# An antibody Fv against a winged helix-turn-helix protein

Target, a winged helix-turn-helix domain-containing protein from Bacillota (possibly one domain of it): MTLKEFDLLRLLAQNPFRVFTREQLLEKVWGFDYPGDTRTIDVHICSLRRKLENKKGNHNYFIETIRGIGYKFGHKGK

Starting antibody Fv: VH: EVQLVQSGAEVKKPGESLKISCKGSGYTITDYLLGWVRQMPGEGLEWLGIINPDRGRTKYSPSFQGQVTISVDKSINTAYLHWSSLKASDTAMYFCARDTLDTPGNPGILGDLDPWGQGTLVTVSS VL: EIQMTQSPSTLSASVGDRVTITCRASQSIVNDLAWYQQKPGKAPKLLIYKASTLQSGVPSRFSASGSGTEFTLTISGLQPDDFATYYCQQYFTSTTAFGQGTKVEIK

Computed backbone of the complex, before any changes:
Amino acid sequence: MTLKEFDLLRLLAQNPFRVFTREQLLEKVWGFDYPGDTRTIDVHICSLRRKLENKKGNHNYFIETIRGIGYKFGHKGK
Amino acid sequence: EVQLVQSGAEVKKPGESLKISCKGSGYTITDYLLGWVRQMPGEGLEWLGIINPDRGRTKYSPSFQGQVTISVDKSINTAYLHWSSLKASDTAMYFCARDTLDTPGNPGILGDLDPWGQGTLVTVSS
Amino acid sequence: EIQMTQSPSTLSASVGDRVTITCRASQSIVNDLAWYQQKPGKAPKLLIYKASTLQSGVPSRFSASGSGTEFTLTISGLQPDDFATYYCQQYFTSTTAFGQGTKVEIK
């Protein structure tokens, strides 16, 4: 897991059920002056989802896409 | 002791240019973001903008976009706020402030403001 | 833009009183909120960051709580030195914003 993947997961997991926009995630993890675009978030979320699904014992935690808004960290059976 | 020391009060006329300074002492300004805040007479605090002094990247409040320029001279540990053409409505107290993180060394990440400079009073009158 | 609304605008109190100031954000800022004290002619001074963490050197009579959209600053046992204007600030986004301020005056 890369440093940015870890920081992104930490932000989401420390604030479960809160919806973050891609812009908010980009600013909070990469900083306001990061030259890349919001696709950086999508790529990292995709990578995190794969790592969460492949981790044994992680059957109840997931990152949810809220269409048109962003992402949130959730727990199945909330 | 970490300090921000601002240039002295200014009395100007409309249409004149002005550059006020904010010198860092006890720290290297490229390690943190630096913001500028306006306070009009008898009014509250208004954020003007922020700079990453290491990269020179800025972001301005929409209300001030195009009206002021924030810059840095790293060689003398100093930030600047610059007007090319002052208006009477620019009369205010101007503060610089260091944007401080919980985890220093990542200057792209936002934080609270500490310390603040002592302020520079700018008076623009005809 | 995230807007910050403080209440009350002005508060009259006596030494020894418990006072509470409220700050509301137009959208969630999690806990990226700071409180400042400003006296006339002086720069603001950081009191609280991360919604509830006391800055070094700030008296323990200052406390704060909240997360998301609602935040409070409390002064327990108001002292003469505490008559000042108080501002909240969100730093969740790079377009940071201050509340309009709360002036605490002597009754």

Binder residues carry the prefix H: for the heavy chain or L: for the light chain, and target residues carry none. Numbering runs sequentially along each chain rather than following an antibody scheme.

The site combines a helical stretch, including Gln24, Glu27, Lys28 and Val29, with loop residues on either side. In the starting design, the heavy chain gathers around Phe32 and Asp33 in the loop that follows this stretch. The light chain reaches Asn15, Arg18 and Phe20, and both chains touch the helix.

All structures and effects described here are computed, and none has been measured in a laboratory. Each variant is built on, and compared with, the best design so far, called the reference.

## H:L33A/I50V/G108F

This triple swap is strongly disfavored by the calculation. In the reference, H:Leu33 and H:Ile50 pack against Phe32, while H:Gly108 forms a backbone-to-backbone hydrogen bond with it. The variant has no reliable pose. Shortening two side chains may weaken the packing, and a ring at H:108 may obstruct the close approach of the backbones, but these effects cannot be separated.

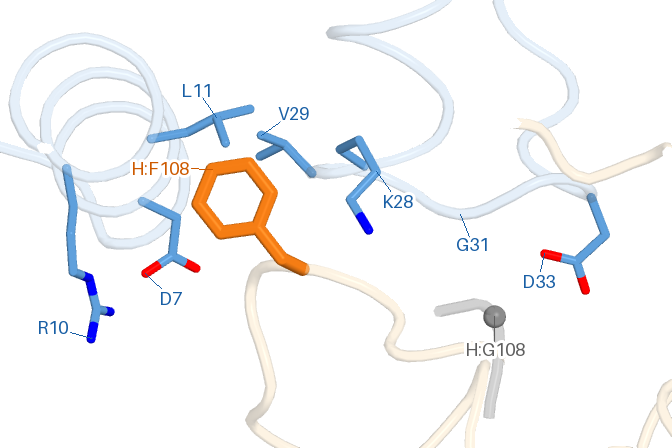
H:G108F is laid onto the reference pose near target residues including Lys28, Val29, Gly31 and Asp33, with the old side chain gray, the new one orange and the target blue. Dashes in these pictures mark polar contacts in a single prediction; the text goes by what most predictions agree on, which may be fewer bonds.

## H:L33F

On its own, H:L33F is predicted to be highly deleterious. The leucine in CDR-H1 rests against Phe32, and with phenylalanine in its place the complex cannot be modelled with confidence. Two aromatic rings can pack well together, but only if space allows. Phe32 already has several binder neighbors, so the larger, stiffer side chain probably does not fit.

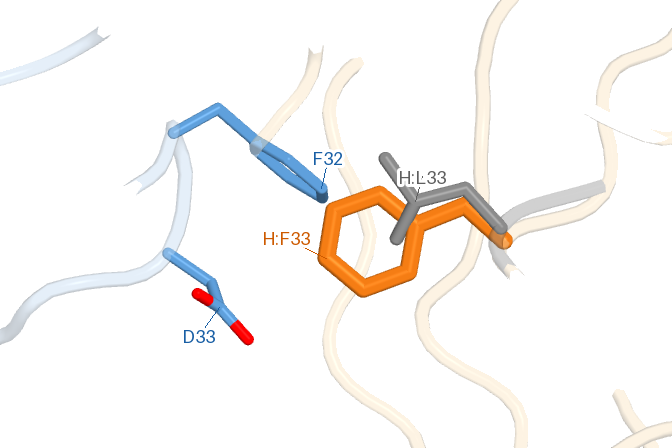
H:L33F is laid onto the reference pose beside Phe32 and Asp33.

## H:G56S

The calculation finds this swap essentially neutral. Neither glycine nor serine at this CDR-H2 position keeps steady contact with the target. Elsewhere, H:Leu110 begins to pack on Phe32 as H:Asn52 stops doing so, which may be an even trade. The starting design remains the reference.

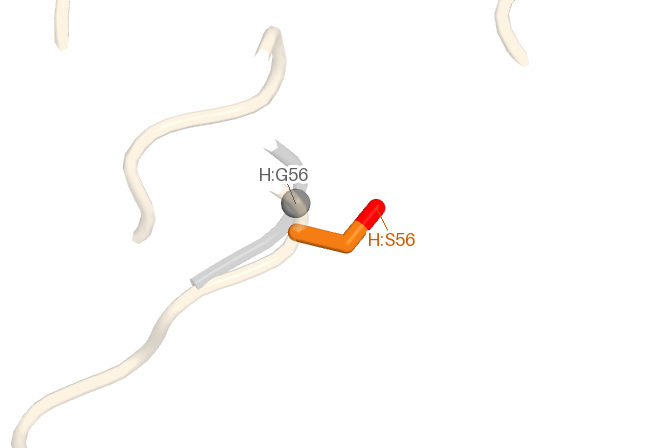
H:G56S is shown with no target residue close enough to draw.

## H:L33S and L:V30I/T96L

Together, these swaps make a better predicted binder. L:Val30 in CDR-L1 packs on Asn15 and Phe20, and isoleucine, one carbon larger, keeps both contacts and reaches Arg18 too. H:Ser33 only grazes Phe32, where leucine packed against it, but H:Leu110 now settles on the ring. L:96 has no steady target contact as either threonine or leucine.

Broader light-chain packing and a rearrangement around Phe32 are both plausible sources of the gain, though no swap can be credited individually. All three carry forward into the new reference.

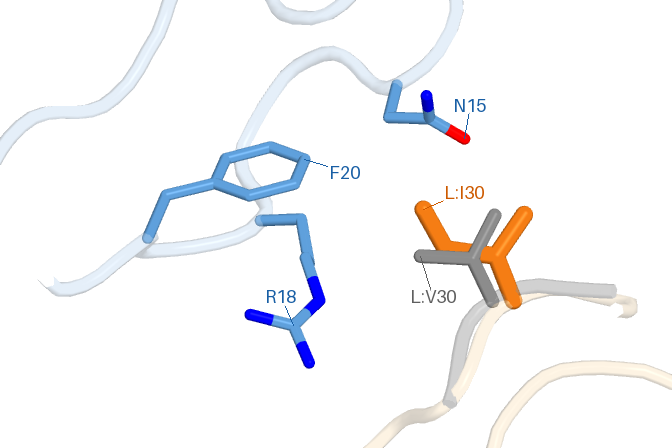
L:V30I is shown with Asn15, Arg18 and Phe20.

## H:R57V/I109V and L:Y91K

These changes are expected to hurt. Valine at H:57 still packs on Asp33 but lacks the positive charge with which arginine complements it. H:109 skims the stretch from Glu27 to Gly31 as either isoleucine or valine. L:91 stays at the fringe of Lys28, now bringing a like charge near it.

The contacts change little, and H:Ser33 even gains packing on Phe32. Poorer electrostatics is therefore a possible but unproven explanation, and the reference stands.

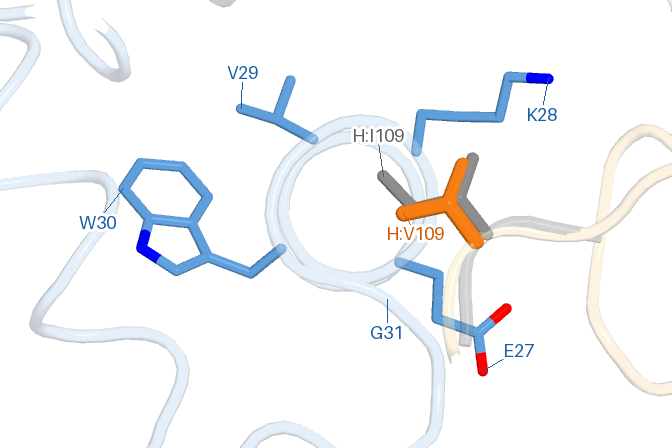
H:I109V is shown with Glu27, Lys28, Val29, Trp30 and Gly31.

## H:G56S with serine at H:33

On the present reference, H:G56S gives a much poorer predicted binder. H:Gly56 has no steady target contact to lose, yet the variant has no dependable pose. Glycine permits backbone angles that are costly for serine, which could matter in CDR-H2. However, the same swap is neutral in the starting design, and the contacts do not explain the difference.

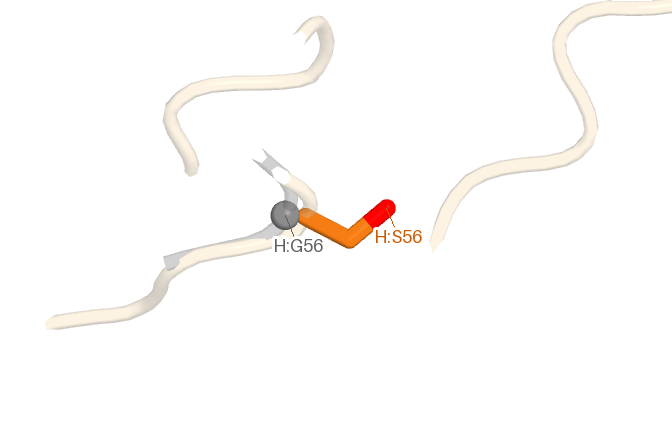
H:G56S is laid onto the reference pose, with no target residue near enough to appear.

## H:S33T/G108K and L:D32T

The predicted effect of this combination is severely deleterious. It removes the charge that lets L:Asp32 form a salt bridge with Lys28, and puts a long, charged side chain on H:108, whose backbone bonds to Phe32. It also adds a methyl group at H:33, on the edge of that ring. With no trustworthy pose, lost charge pairing and crowding both remain candidates.

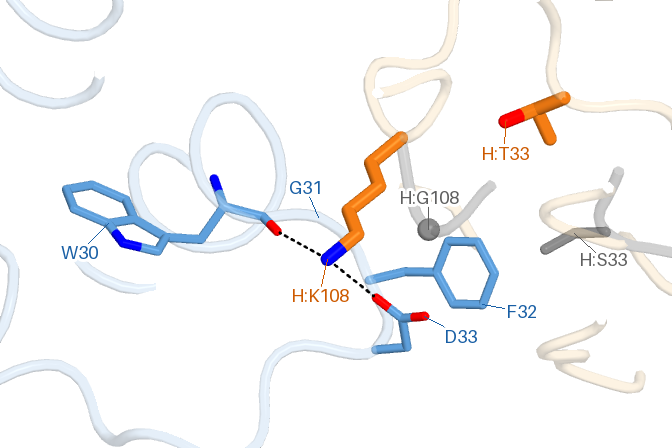
H:G108K and H:S33T are shown with Trp30, Gly31, Phe32 and Asp33.

## H:N52S/R55Y/N106D

The calculation weighs heavily against these three swaps. In the reference, H:Asn52 packs on Phe32 and Asp33 and hydrogen-bonds to the latter. H:Arg55 also lies against Asp33, and H:Asn106 bonds to the backbone of Trp30.

No convincing pose emerges for the variant. Serine may be too short to replace asparagine, tyrosine removes a positive charge beside Asp33, and aspartate lacks the side-chain hydrogen-bond donor of asparagine. Any of these could contribute.

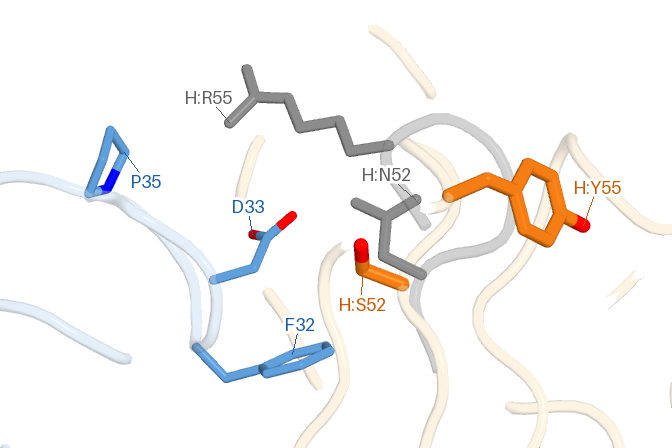
H:N52S and H:R55Y are laid onto the reference pose near Phe32, Asp33 and Pro35.

## H:D54E/N106G and L:I30N

This variant is a far poorer predicted binder, and its placement on the target is uncertain. Glycine at H:106 removes the side chain that can bond to the Trp30 backbone. Polar asparagine replaces L:Ile30, which packs on Asn15, Arg18 and Phe20. H:Asp54 has no steady target contact, so the other two swaps are the more obvious suspects, although neither is tested alone.

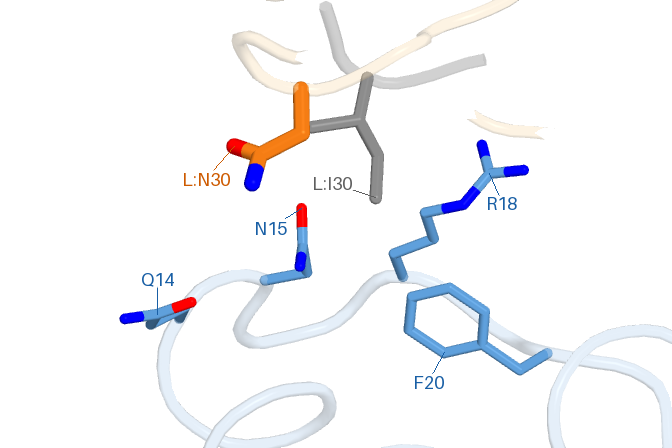
L:I30N is shown with Gln14, Asn15, Arg18 and Phe20.

## H:D112S

This single swap is predicted to be beneficial, and the variant becomes the reference. Position H:112 in CDR-H3 makes no steady target contact before or after. The new contact appears in CDR-H2, where H:Arg57 packs on Pro35. The effect is presumably indirect: losing the carboxylate may alter the shape of CDR-H3 or ease repulsion from a site that includes Glu27 and Asp33.

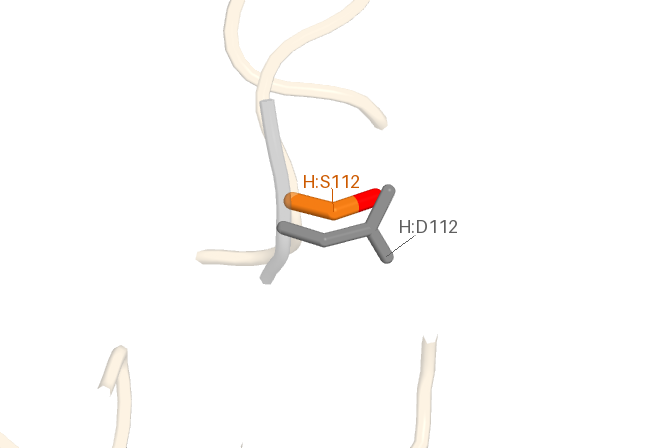
H:D112S is shown with no target residue within drawing range.

## H:S33Y/T58I and L:S94L

These swaps are expected to hurt badly. L:Ser94 hydrogen-bonds to Glu27 through both backbone and side chain, and packs on Phe32. Leucine cannot supply the hydroxyl. Tyrosine puts a ring at H:33, where phenylalanine is already disfavored, while H:Thr58 has only slight contact with Phe32 to lose. The variant has no well-defined pose, and both crowding and a lost hydrogen bond could be responsible.

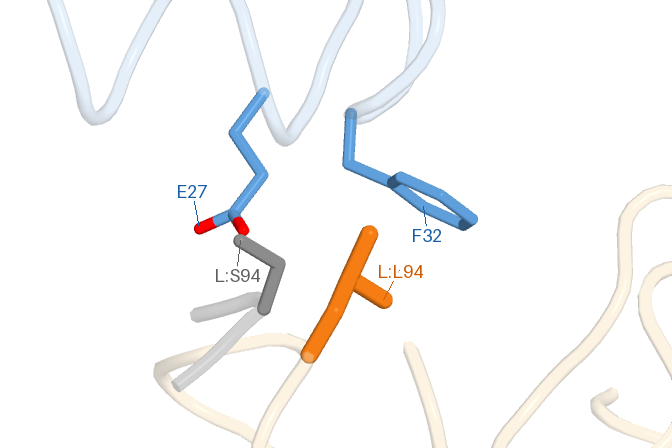
L:S94L is shown with Glu27 and Phe32.

## H:I109G

Removing this one side chain is strongly disfavored by the calculation. H:Ile109 only brushes Glu27, Lys28, Val29 and Gly31, yet glycine leaves no reliable pose. Such light contacts hardly account for so large a loss. A branched side chain, which the earlier valine retains, may help hold CDR-H3 in shape so that neighboring H:Gly108 can meet the Phe32 backbone.

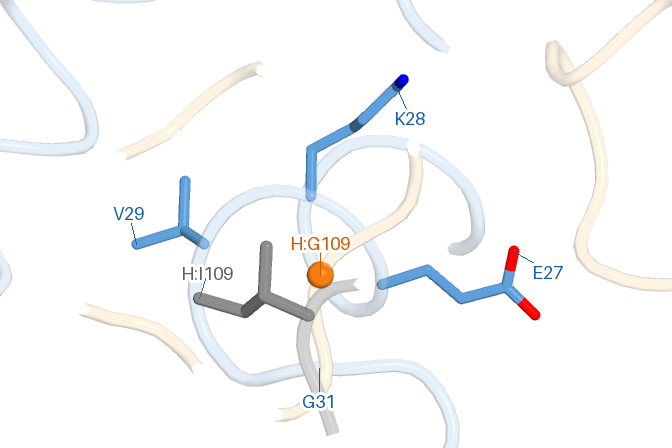
H:I109G is shown with Glu27, Lys28, Val29 and Gly31.

## H:G56S with serine at H:33 and H:112

Here the swap is predicted to be sharply deleterious. Once more the glycine has no steady target contact, and the serine variant cannot be placed confidently. Both references that reject the swap contain H:L33S and L:V30I/T96L, which suggests that its cost depends on the surrounding sequence. No mechanism is apparent from the contacts.

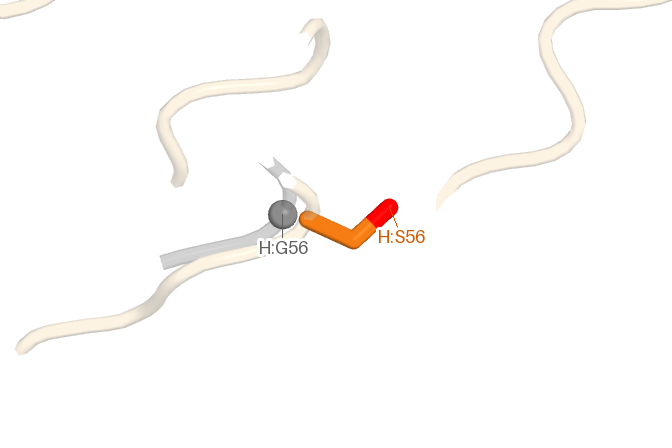
H:G56S is laid onto the reference pose, with no target residue close enough to show.

## H:K59R/L110R and L:F92W

A much poorer predicted binder results from this combination. H:Lys59 forms a salt bridge with Glu27 and packs on Phe32, which H:Leu110 also touches. L:Phe92 lies against Arg18, Phe20, Gln24 and Lys28.

The variant yields no credible pose. Arginine at H:59 and tryptophan at L:92 preserve the chemical class but may be too bulky, while arginine at H:110 brings a charge to a nonpolar contact. Their individual costs are unknown.

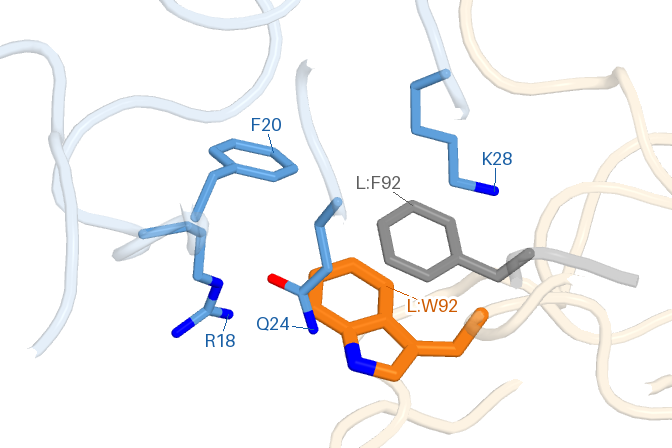
L:F92W is shown with Arg18, Phe20, Gln24 and Lys28.

## H:L34I/D99N and L:T95P

This set is favored by the calculation, and all three swaps are kept. None of the positions has steady target contact before or after, but their neighbors adjust. H:Ser33 now packs on Phe32 and H:Leu110 on Glu27, while L:Ser94 gives up its packing on Phe32.

Proline may stiffen CDR-L3, isoleucine may shift the support beneath CDR-H1, and asparagine removes another negative charge from CDR-H3. These are inferences, and the gain belongs to the set as a whole.

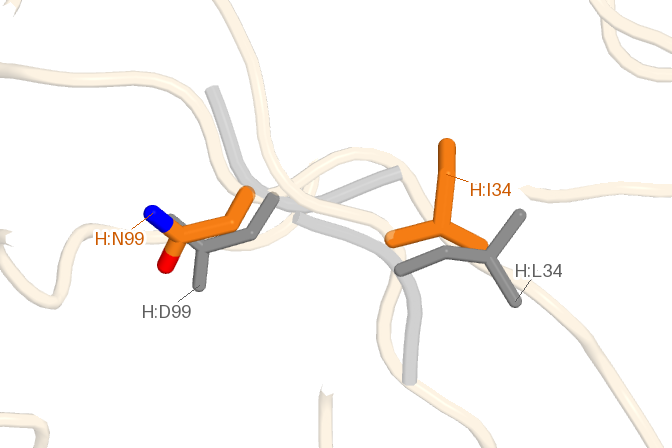
H:L34I and H:D99N are shown with no target residue near enough to draw.

## The resulting design

The last variant is the best overall: VH: EVQLVQSGAEVKKPGESLKISCKGSGYTITDYSIGWVRQMPGEGLEWLGIINPDRGRTKYSPSFQGQVTISVDKSINTAYLHWSSLKASDTAMYFCARNTLDTPGNPGILGSLDPWGQGTLVTVSS VL: EIQMTQSPSTLSASVGDRVTITCRASQSIINDLAWYQQKPGKAPKLLIYKASTLQSGVPSRFSASGSGTEFTLTISGLQPDDFATYYCQQYFTSPLAFGQGTKVEIK

It carries H:L33S/L34I/D99N/D112S and L:V30I/T95P/T96L. It is a far better predicted binder than the starting design, although its modelled interface is only moderately certain.

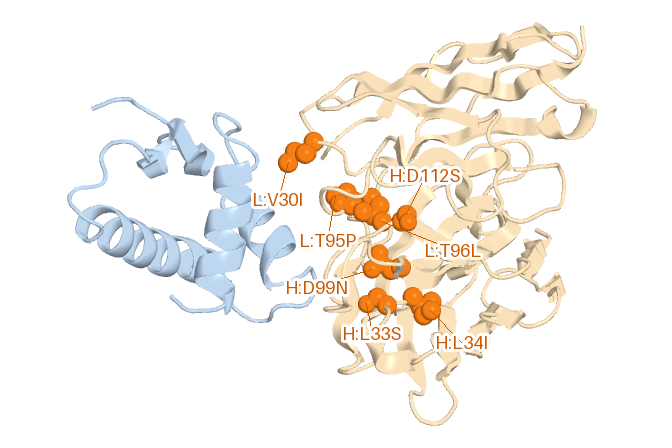
The whole final complex shows the target in pale blue, the binder in pale orange and the side chains that differ from the start as orange spheres.

## What the target wants from a binder

The predictions favor a close, uncrowded fit around Phe32. Small H:Ser33, aliphatic H:Ile50 and H:Lys59 pack against it, and H:Gly108 bonds to its backbone. Next door, Asp33 takes hydrogen bonds from H:Asn52 and H:Arg57, and the arginine also reaches Pro35.

Along the helix, the favored design pairs charges and supplies polar partners. H:Lys59 and L:Ser94 meet Glu27, L:Asp32 meets Lys28, and L:Gln27 bonds to Gln24. The patch around Arg18 and Phe20 takes nonpolar packing from L:Ile30 and L:Phe92. Most of these assignments rest on modelled contacts and combined swaps rather than single tests.

The clearest changes to avoid are an aromatic ring at H:33, glycine at H:109 and, in the improved designs tested, serine at H:56. Combinations that add bulk at H:108 or remove polar partners also fare poorly. Finally, the predictions favor attention to residues behind the interface, particularly neutral serine in place of aspartate at H:112: five of the seven retained swaps make no steady contact with the target.